A nanobody against a DUF5818 domain-containing protein from Sphingomonas, one change at a time

The target is a DUF5818 domain-containing protein from Sphingomonas, and the sequence used here may be a single domain of it.

Target sequence: MLMIGAWIDETGTLIRNGDSFAFRRDLGGRYALELRCTPAGLVEQRVRLIGTLVGDNLVNADGVTPA

The binder is a nanobody, numbered straight along its chain rather than by an antibody scheme. Starting sequence: EVQLAESGGGLVEPGGSLRLSCAASGRTISNIPMGWGRQAPGKQRELVATILADGRAYYVDSVKGRFTISRDNAKNTVYLQMNSLKPEDTAVYYCNAREVEDYRLLGVSWGQGTQVTVSS

This is the structural model for those sequences.
Amino acid sequence: MLMIGAWIDETGTLIRNGDSFAFRRDLGGRYALELRCTPAGLVEQRVRLIGTLVGDNLVNADGVTPA
Amino acid sequence: EVQLAESGGGLVEPGGSLRLSCAASGRTISNIPMGWGRQAPGKQRELVATILADGRAYYVDSVKGRFTISRDNAKNTVYLQMNSLKPEDTAVYYCNAREVEDYRLLGVSWGQGTQVTVSS
């Protein structure tokens, strides 16, 4: 069971969601992302997401890197 | 690579307080998530508290209202203030750092741990 404050370390796909970014999880569903910088070169690519769950399906991302 | 050194553990009676310190060296911690975990004998390590670079703090339910995580960027140090301690808080407490630079995870570091024992 993932709780607010849980560490997130998952592989999935970075996607653009309107004016923001989302992460389509390999495990199913998606996260909305809080990002400090735009990872534009990684859109529609597989990435490793490192962050903290801060709301319902909302992750504050610390790292988005090619998987 | 960051090195983490915990201190402040000890023996305390139920209801007492302790303040743990985690001194970091090798890099500045102001822009990375920091946290505390703990491991009781025979149990898996569990996360206890997390502080984000922006200052938001999160706690597991069993410690909410009793524990406070904070950081002092000038001293490159993270603290865990533990109040109203209970015997079930007995564990080795470990500091952690999620080293991130330019969206890349460089690593997750843990300290050596400091023992906290809550007993009569």

Everything said below about structure and binding is the expectation of a structure prediction model, not a measurement, and real binding may differ.

The first round took the starting design as the baseline and made one change in CDR2, Arg56→Tyr. In the baseline, the binder's Arg56 formed a salt bridge with the target's Glu34. Binding-wise, the Arg56→Tyr variant was predicted to be impaired, so the starting design remained the baseline. The model gave no trustworthy placement for the new tyrosine, so its contacts can't be read. A likely reason is the lost charge: tyrosine is large and can hydrogen bond, but it can't pair with a glutamate as a positively charged arginine does.

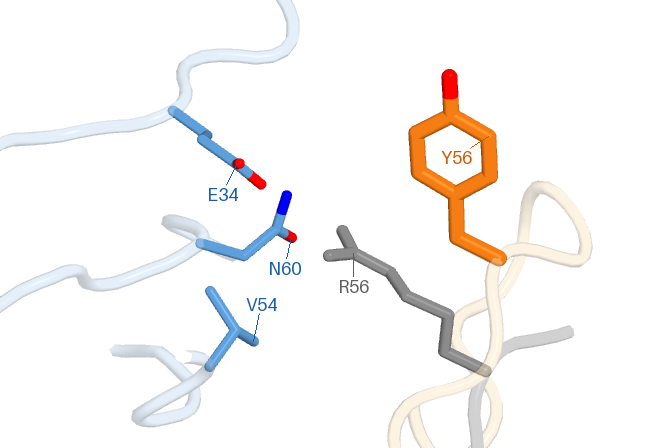
Close-up of Arg56→Tyr, with the old side chain in gray, the new one in orange and the target's Glu34, Val54 and Asn60 in blue. These views use one predicted model apiece and draw its polar contacts as dashes; the text follows the consensus of the predictions, so the two can differ.

The second round stayed in CDR2 with Thr50→Ile. The binder's Thr50 made only light contact with the target's Gly5, Trp7 and Thr52. What Thr50→Ile does to binding, according to the model, is leave it about as it was, and the change was not carried forward. The isoleucine did find more to touch, resting against the target's Ile4, Gly5 and Val54, but the whole pose shifted. The binder's Tyr58 gained a hydrogen bond to Glu34 and lost its contact with Ile4, Val60 reached Ile4, and Arg98 gained a hydrogen bond to the backbone of Gly5. Meanwhile Pro33 let go of Asp62, and Leu47 let go of Trp7. The gains and losses plausibly cancelled out.

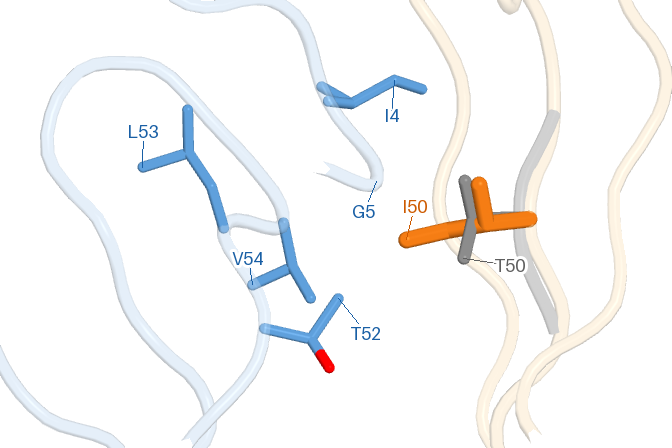
Close-up of Thr50→Ile, with the old binder laid onto the new pose and the target's Ile4, Gly5, Thr52, Leu53 and Val54 drawn.

Three changes came together next: Pro33→Lys in CDR1, and Tyr103→Ser and Leu105→Gln in CDR3. In the baseline, Pro33 sat against the target's Asp62 and Leu105 against its Ile50. Tyr103 touched Cys37, hydrogen bonded to that residue's backbone, and paired backbone to backbone with Val64. The predicted outcome of the triple change: it destabilizes the complex with the target. The baseline stood. None of the three new side chains was placed reliably. Swapping leucine for polar glutamine beside an isoleucine could well have hurt, but this round can't divide the blame among the three.

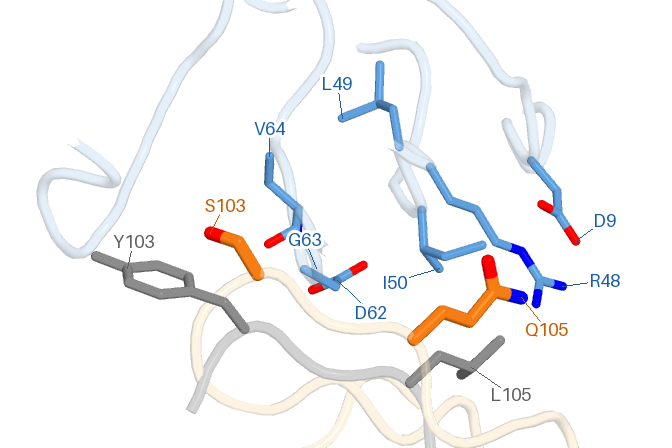
Close-up of Tyr103→Ser and Leu105→Gln, with the variant laid onto the earlier design's pose and the target's Asp9, Arg48, Leu49, Ile50, Asp62, Gly63 and Val64 drawn.

The fourth round changed a single CDR3 residue, Arg98→Val. The binder's Arg98 lay against the target's Trp7 and hydrogen bonded to the backbone of Gly51. On the matter of Arg98→Val, binding was predicted to suffer, and the arginine stayed. The valine had no dependable position in the model. Valine is shorter and its side chain can't hydrogen bond, so it could not replace the link to Gly51, which probably accounts for at least part of the loss.

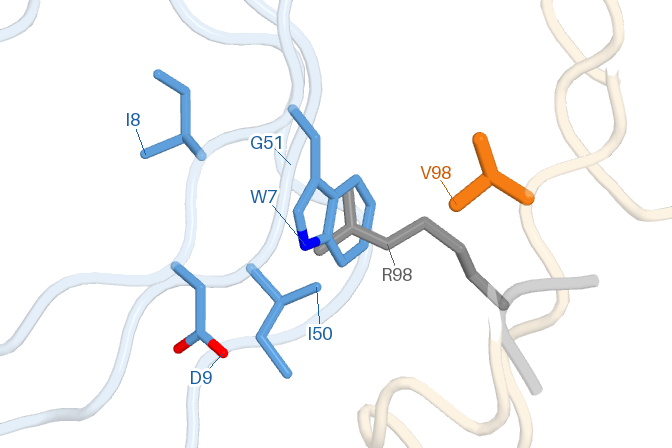
Close-up of Arg98→Val, with the target's Trp7, Ile8, Asp9, Ile50 and Gly51 drawn.

Next came Tyr103→Trp, on its own. Tyr103 was still making the contacts described earlier, with Cys37 and with the backbone of Val64. The effect of Tyr103→Trp on binding was predicted to be neutral, and the baseline kept its tyrosine. The larger ring spread over the target's Leu35, Arg36, Cys37 and Ala61, and the backbone pairing with Val64 survived, but the hydrogen bond to the backbone of Cys37 was gone. The wider contact may simply have paid for the lost bond.

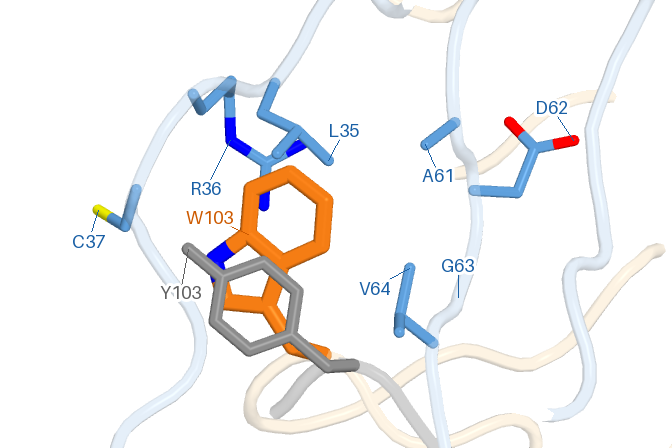
Close-up of Tyr103→Trp, with the target's Leu35, Arg36, Cys37, Ala61, Asp62, Gly63 and Val64 drawn.

The sixth round returned to CDR2 with Arg56→Asn, again replacing the residue that formed the salt bridge with the target's Glu34. Binding-wise, the Arg56→Asn variant was predicted to be impaired, and the baseline was unchanged. The asparagine could not be placed with any certainty. It is polar but uncharged, and shorter than arginine. Together with the tyrosine result, this suggests that position 56 needs a positive charge, and that neither bulk nor polarity will stand in for it.

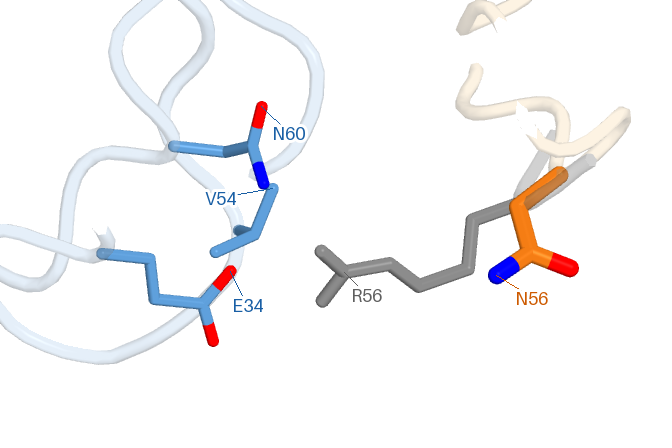
Close-up of Arg56→Asn, with the target's Glu34, Val54 and Asn60 drawn.

The seventh round took position 103 to the other extreme with Tyr103→Gly, stripping away the whole side chain that had touched Cys37 and hydrogen bonded to its backbone. What Tyr103→Gly does to binding, the model predicted, is strengthen it, and the glycine variant became the new baseline. The contacts don't explain this. Gly103 only grazed the target's Ile50, Asp62, Gly63, Val64 and Thr65, fewer firm contacts than before. What can be said is that the tyrosine's contacts were evidently not essential in the model.

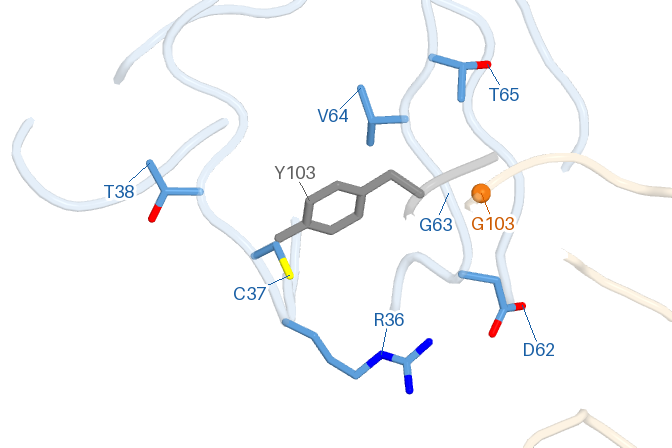
Close-up of Tyr103→Gly, with the target's Arg36, Cys37, Thr38, Asp62, Gly63, Val64 and Thr65 drawn.

On that new baseline, three changes were made at once: Tyr58→Lys in CDR2, and Asn96→Tyr and Val108→Ala in CDR3. Tyr58 had been lying against the target's Ile4, Gly5 and Val54, while Asn96 and Val108 both touched Trp7. Predicted outcome of this combination: it strongly destabilizes the complex with the target. The baseline held. No new contact could be read with confidence. Putting a charged lysine among largely nonpolar neighbors is a plausible cause, but the other two changes are not cleared.

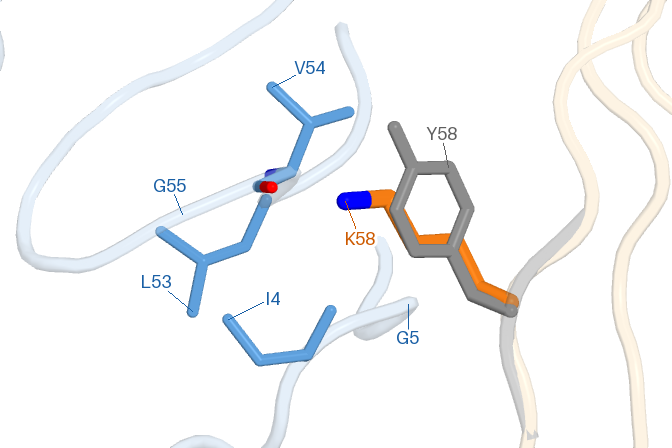
Close-up of Tyr58→Lys, with the variant laid onto the earlier design's pose and the target's Ile4, Gly5, Leu53, Val54 and Gly55 drawn.

The ninth round tested CDR1 alone with Pro33→Val. The binder's Pro33 rested against the target's Asp62. On the matter of Pro33→Val, binding was predicted to be essentially unaffected, so proline stayed in the baseline. Val33 made only faint contact with Thr52 and Asp62, while the binder's Thr50 picked up a contact with Gly5. One small nonpolar side chain had replaced another, which fits so modest an effect.

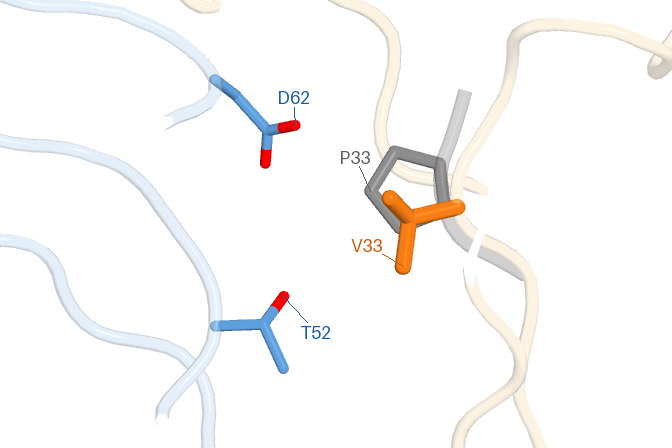
Close-up of Pro33→Val, with the target's Thr52 and Asp62 drawn.

The same position was then given a long, charged side chain, Pro33→Lys, this time with nothing else altered. The residue being replaced was still the proline against Asp62. The effect of Pro33→Lys on binding was predicted to be strongly detrimental, and the baseline kept Pro33. The lysine's position was too uncertain to interpret. Charge alone would have suggested the opposite, since lysine is positive and Asp62 negative, so the contacts offer no explanation. The result does make this lysine a suspect in the earlier triple change, without clearing its companions.

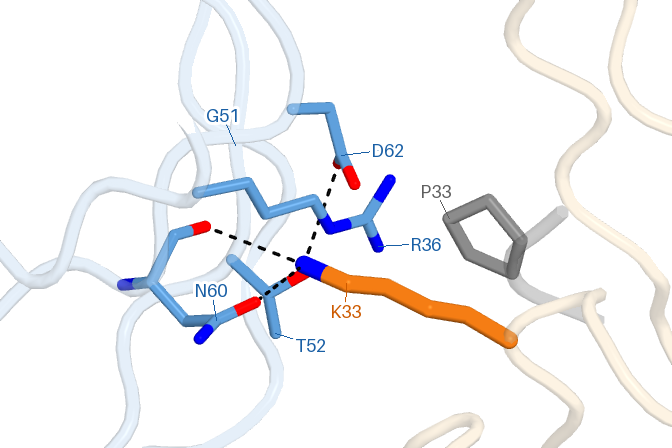
Close-up of Pro33→Lys, with the target's Arg36, Gly51, Thr52, Asn60 and Asp62 drawn.

Position 58 came up again with Tyr58→Ser, a single change to the CDR2 residue lying against the target's Ile4, Gly5 and Val54. Binding-wise, the Tyr58→Ser variant was predicted to be severely impaired, and it was dropped. The serine had no reliable pose. It is small and polar, so it can't cover the nonpolar surface that the tyrosine ring did, and that is the likely reason.

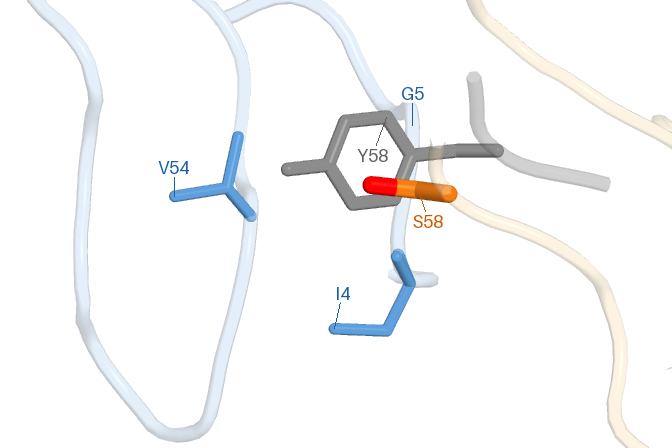
Close-up of Tyr58→Ser, with the target's Ile4, Gly5 and Val54 drawn.

The following round changed the same residue far more gently: Tyr58→Phe keeps the ring and removes only the hydroxyl group. The starting contacts were again Ile4, Gly5 and Val54. What Tyr58→Phe does to binding, by the model's prediction, is strengthen it, and phenylalanine entered the baseline. Phe58 touched the same three target residues. With the contacts unchanged, the gain probably reflects the less polar ring suiting a mostly nonpolar patch.

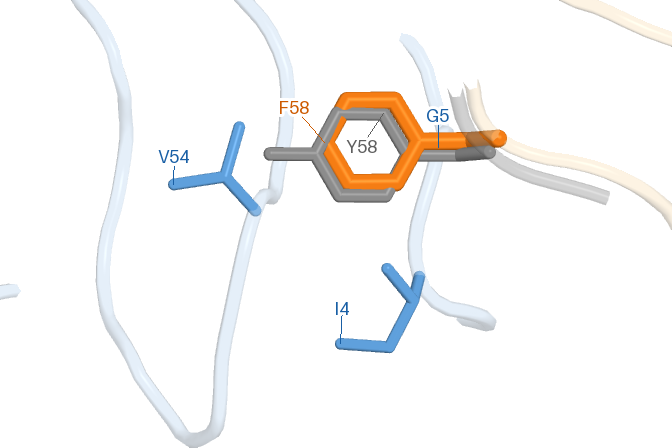
Close-up of Tyr58→Phe, with the target's Ile4, Gly5 and Val54 drawn.

Another triple change followed: Asp54→Arg and Arg56→Leu in CDR2, with Val100→Leu in CDR3. The binder's Asp54 sat near the target's Glu34, two negative charges close together. Arg56 held its salt bridge to Glu34 and now also touched Val54, and Val100 lay against Ile50 and Asp62. Predicted outcome of the three together: they strongly destabilize the complex with the target. The baseline stayed put. The new side chains could not be placed credibly. Losing the charge at position 56 is a reasonable suspect, given the two earlier single changes there. Whether arginine at 54 would help by itself remains untested.

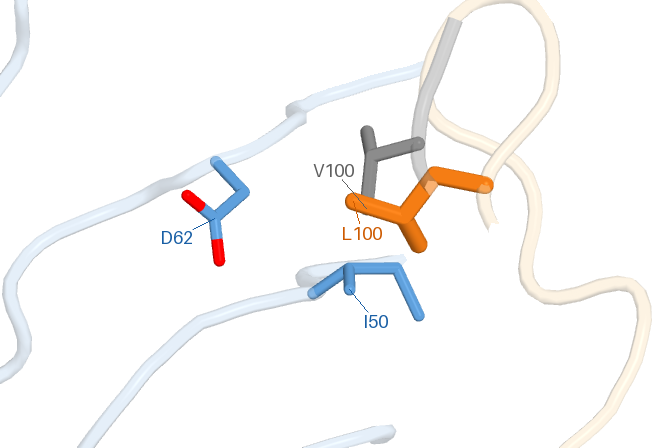
Close-up of Val100→Leu, with the target's Ile50 and Asp62 drawn.

The next change was subtle, Leu52→Ile in CDR2, which swaps one nonpolar side chain for another of the same size but a different shape. Leu52 rested against the target's Thr52 and Asn60. On the matter of Leu52→Ile, binding was predicted to improve, and the isoleucine was carried forward. Ile52 touched the same two residues, so the contact list gives no reason. A better fit from isoleucine's branching is possible, but only a guess.

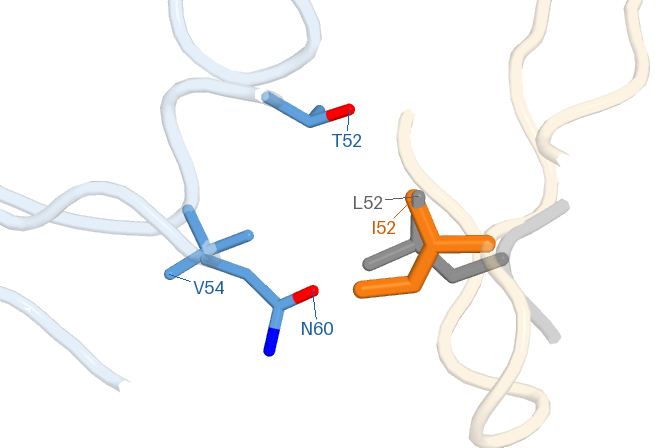
Close-up of Leu52→Ile, with the target's Thr52, Val54 and Asn60 drawn.

Three changes then went in together: Tyr59→Ala in CDR2, and Val100→Ile and Leu105→Val in CDR3. Tyr59 had no steady contact with the target, Val100 lay against Asp62, and Leu105 against Ile50. The effect of this set on binding was predicted to be favorable, and all three joined the baseline. Ile100 now reached Trp7, Ile50 and Asp62, and Val105 touched Trp7 as well as Ile50. Thr50 gained a contact with Gly5. There were losses too: Asn96 left Trp7, and Arg98 gave up hydrogen bonds to Thr52 and to the backbone of Gly51. Fuller nonpolar contact around Trp7 and Ile50 may have outweighed these, though the share owed to each change is unknown.

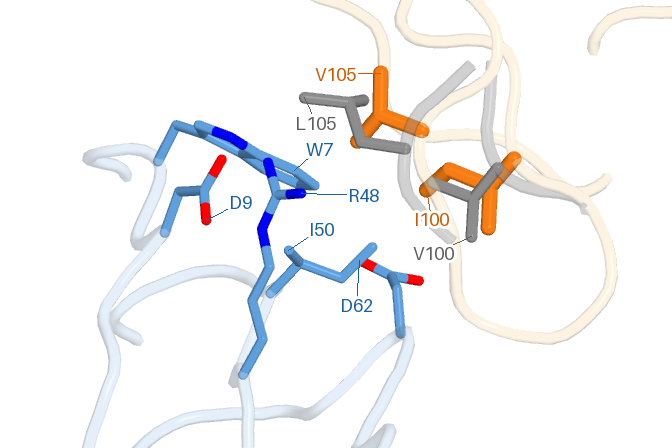
Close-up of Val100→Ile and Leu105→Val, with the target's Trp7, Asp9, Arg48, Ile50 and Asp62 drawn.

The round after that altered three arginines: Arg56→Asp in CDR2, and Arg98→Glu and Arg104→Ser in CDR3. Arg56 held the salt bridge to the target's Glu34 and touched Val54, Arg98 lay against Trp7, and Arg104 against Thr65. Binding-wise, this triple variant was predicted to be severely impaired, and it was rejected. None of the replacements had a pose worth reading. An aspartate at 56 would bring a negative charge toward Glu34, where repulsion is expected, but the three effects can't be separated.

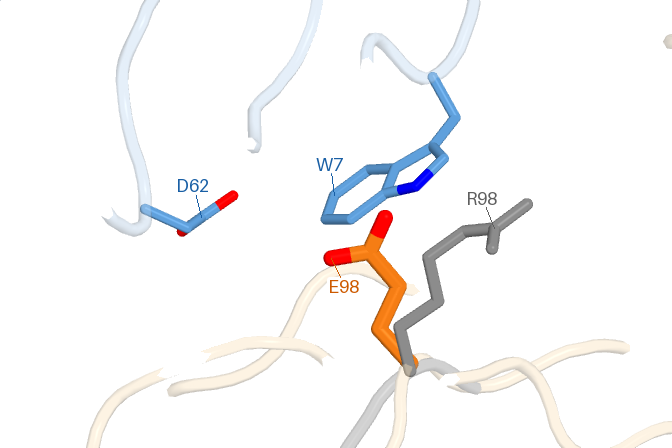
Close-up of Arg98→Glu, with the variant laid onto the earlier design's pose and the target's Trp7 and Asp62 drawn.

That was the end of the run, and the best design was the one that took on Tyr59→Ala, Val100→Ile and Leu105→Val, on top of Tyr103→Gly, Tyr58→Phe and Leu52→Ile. It was predicted to bind far better than the starting design. Final sequence: EVQLAESGGGLVEPGGSLRLSCAASGRTISNIPMGWGRQAPGKQRELVATIIADGRAFAVDSVKGRFTISRDNAKNTVYLQMNSLKPEDTAVYYCNAREIEDGRVLGVSWGQGTQVTVSS

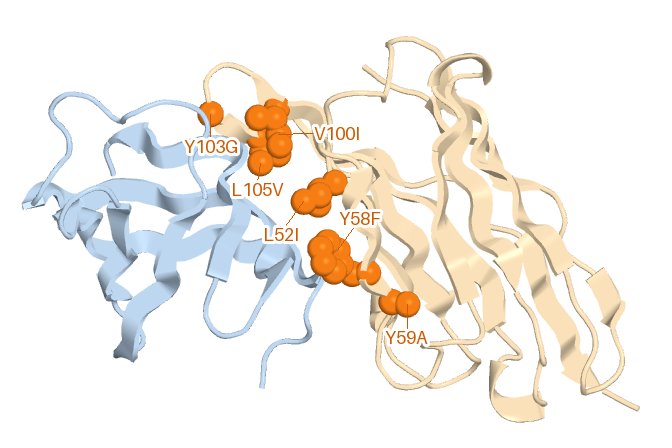
The whole final complex, with the target in pale blue, the binder in pale orange and the side chains that differ from the start shown as orange spheres.

Taken together, the predictions favor a binder that sets nonpolar side chains against this target's nonpolar patches and keeps a positive charge for Glu34. Position 56 wants arginine: tyrosine and asparagine each failed alone, and leucine and aspartate failed in company. Position 58 wants an aromatic ring, with phenylalanine favored over tyrosine; serine failed badly, and lysine did so alongside other changes. Position 52 suits isoleucine, beside Thr52 and Asn60. At 100 and 105, isoleucine and valine make good use of Trp7 and Ile50, though they were only accepted as part of a set. Arginine is the safer choice at 98, since valine there was predicted to weaken binding.

Position 33 tolerates a small nonpolar residue, proline or valine, but not lysine, despite the nearby Asp62. Position 103 needs no large side chain: glycine was favored over tyrosine, while tryptophan brought no gain. The main things to avoid are losing the positive charge opposite Glu34 and putting small polar or charged residues where the ring at 58 belongs. One question stays open: the binder's Asp54 still sits close to Glu34 with the same charge, and changing it alone was never tried.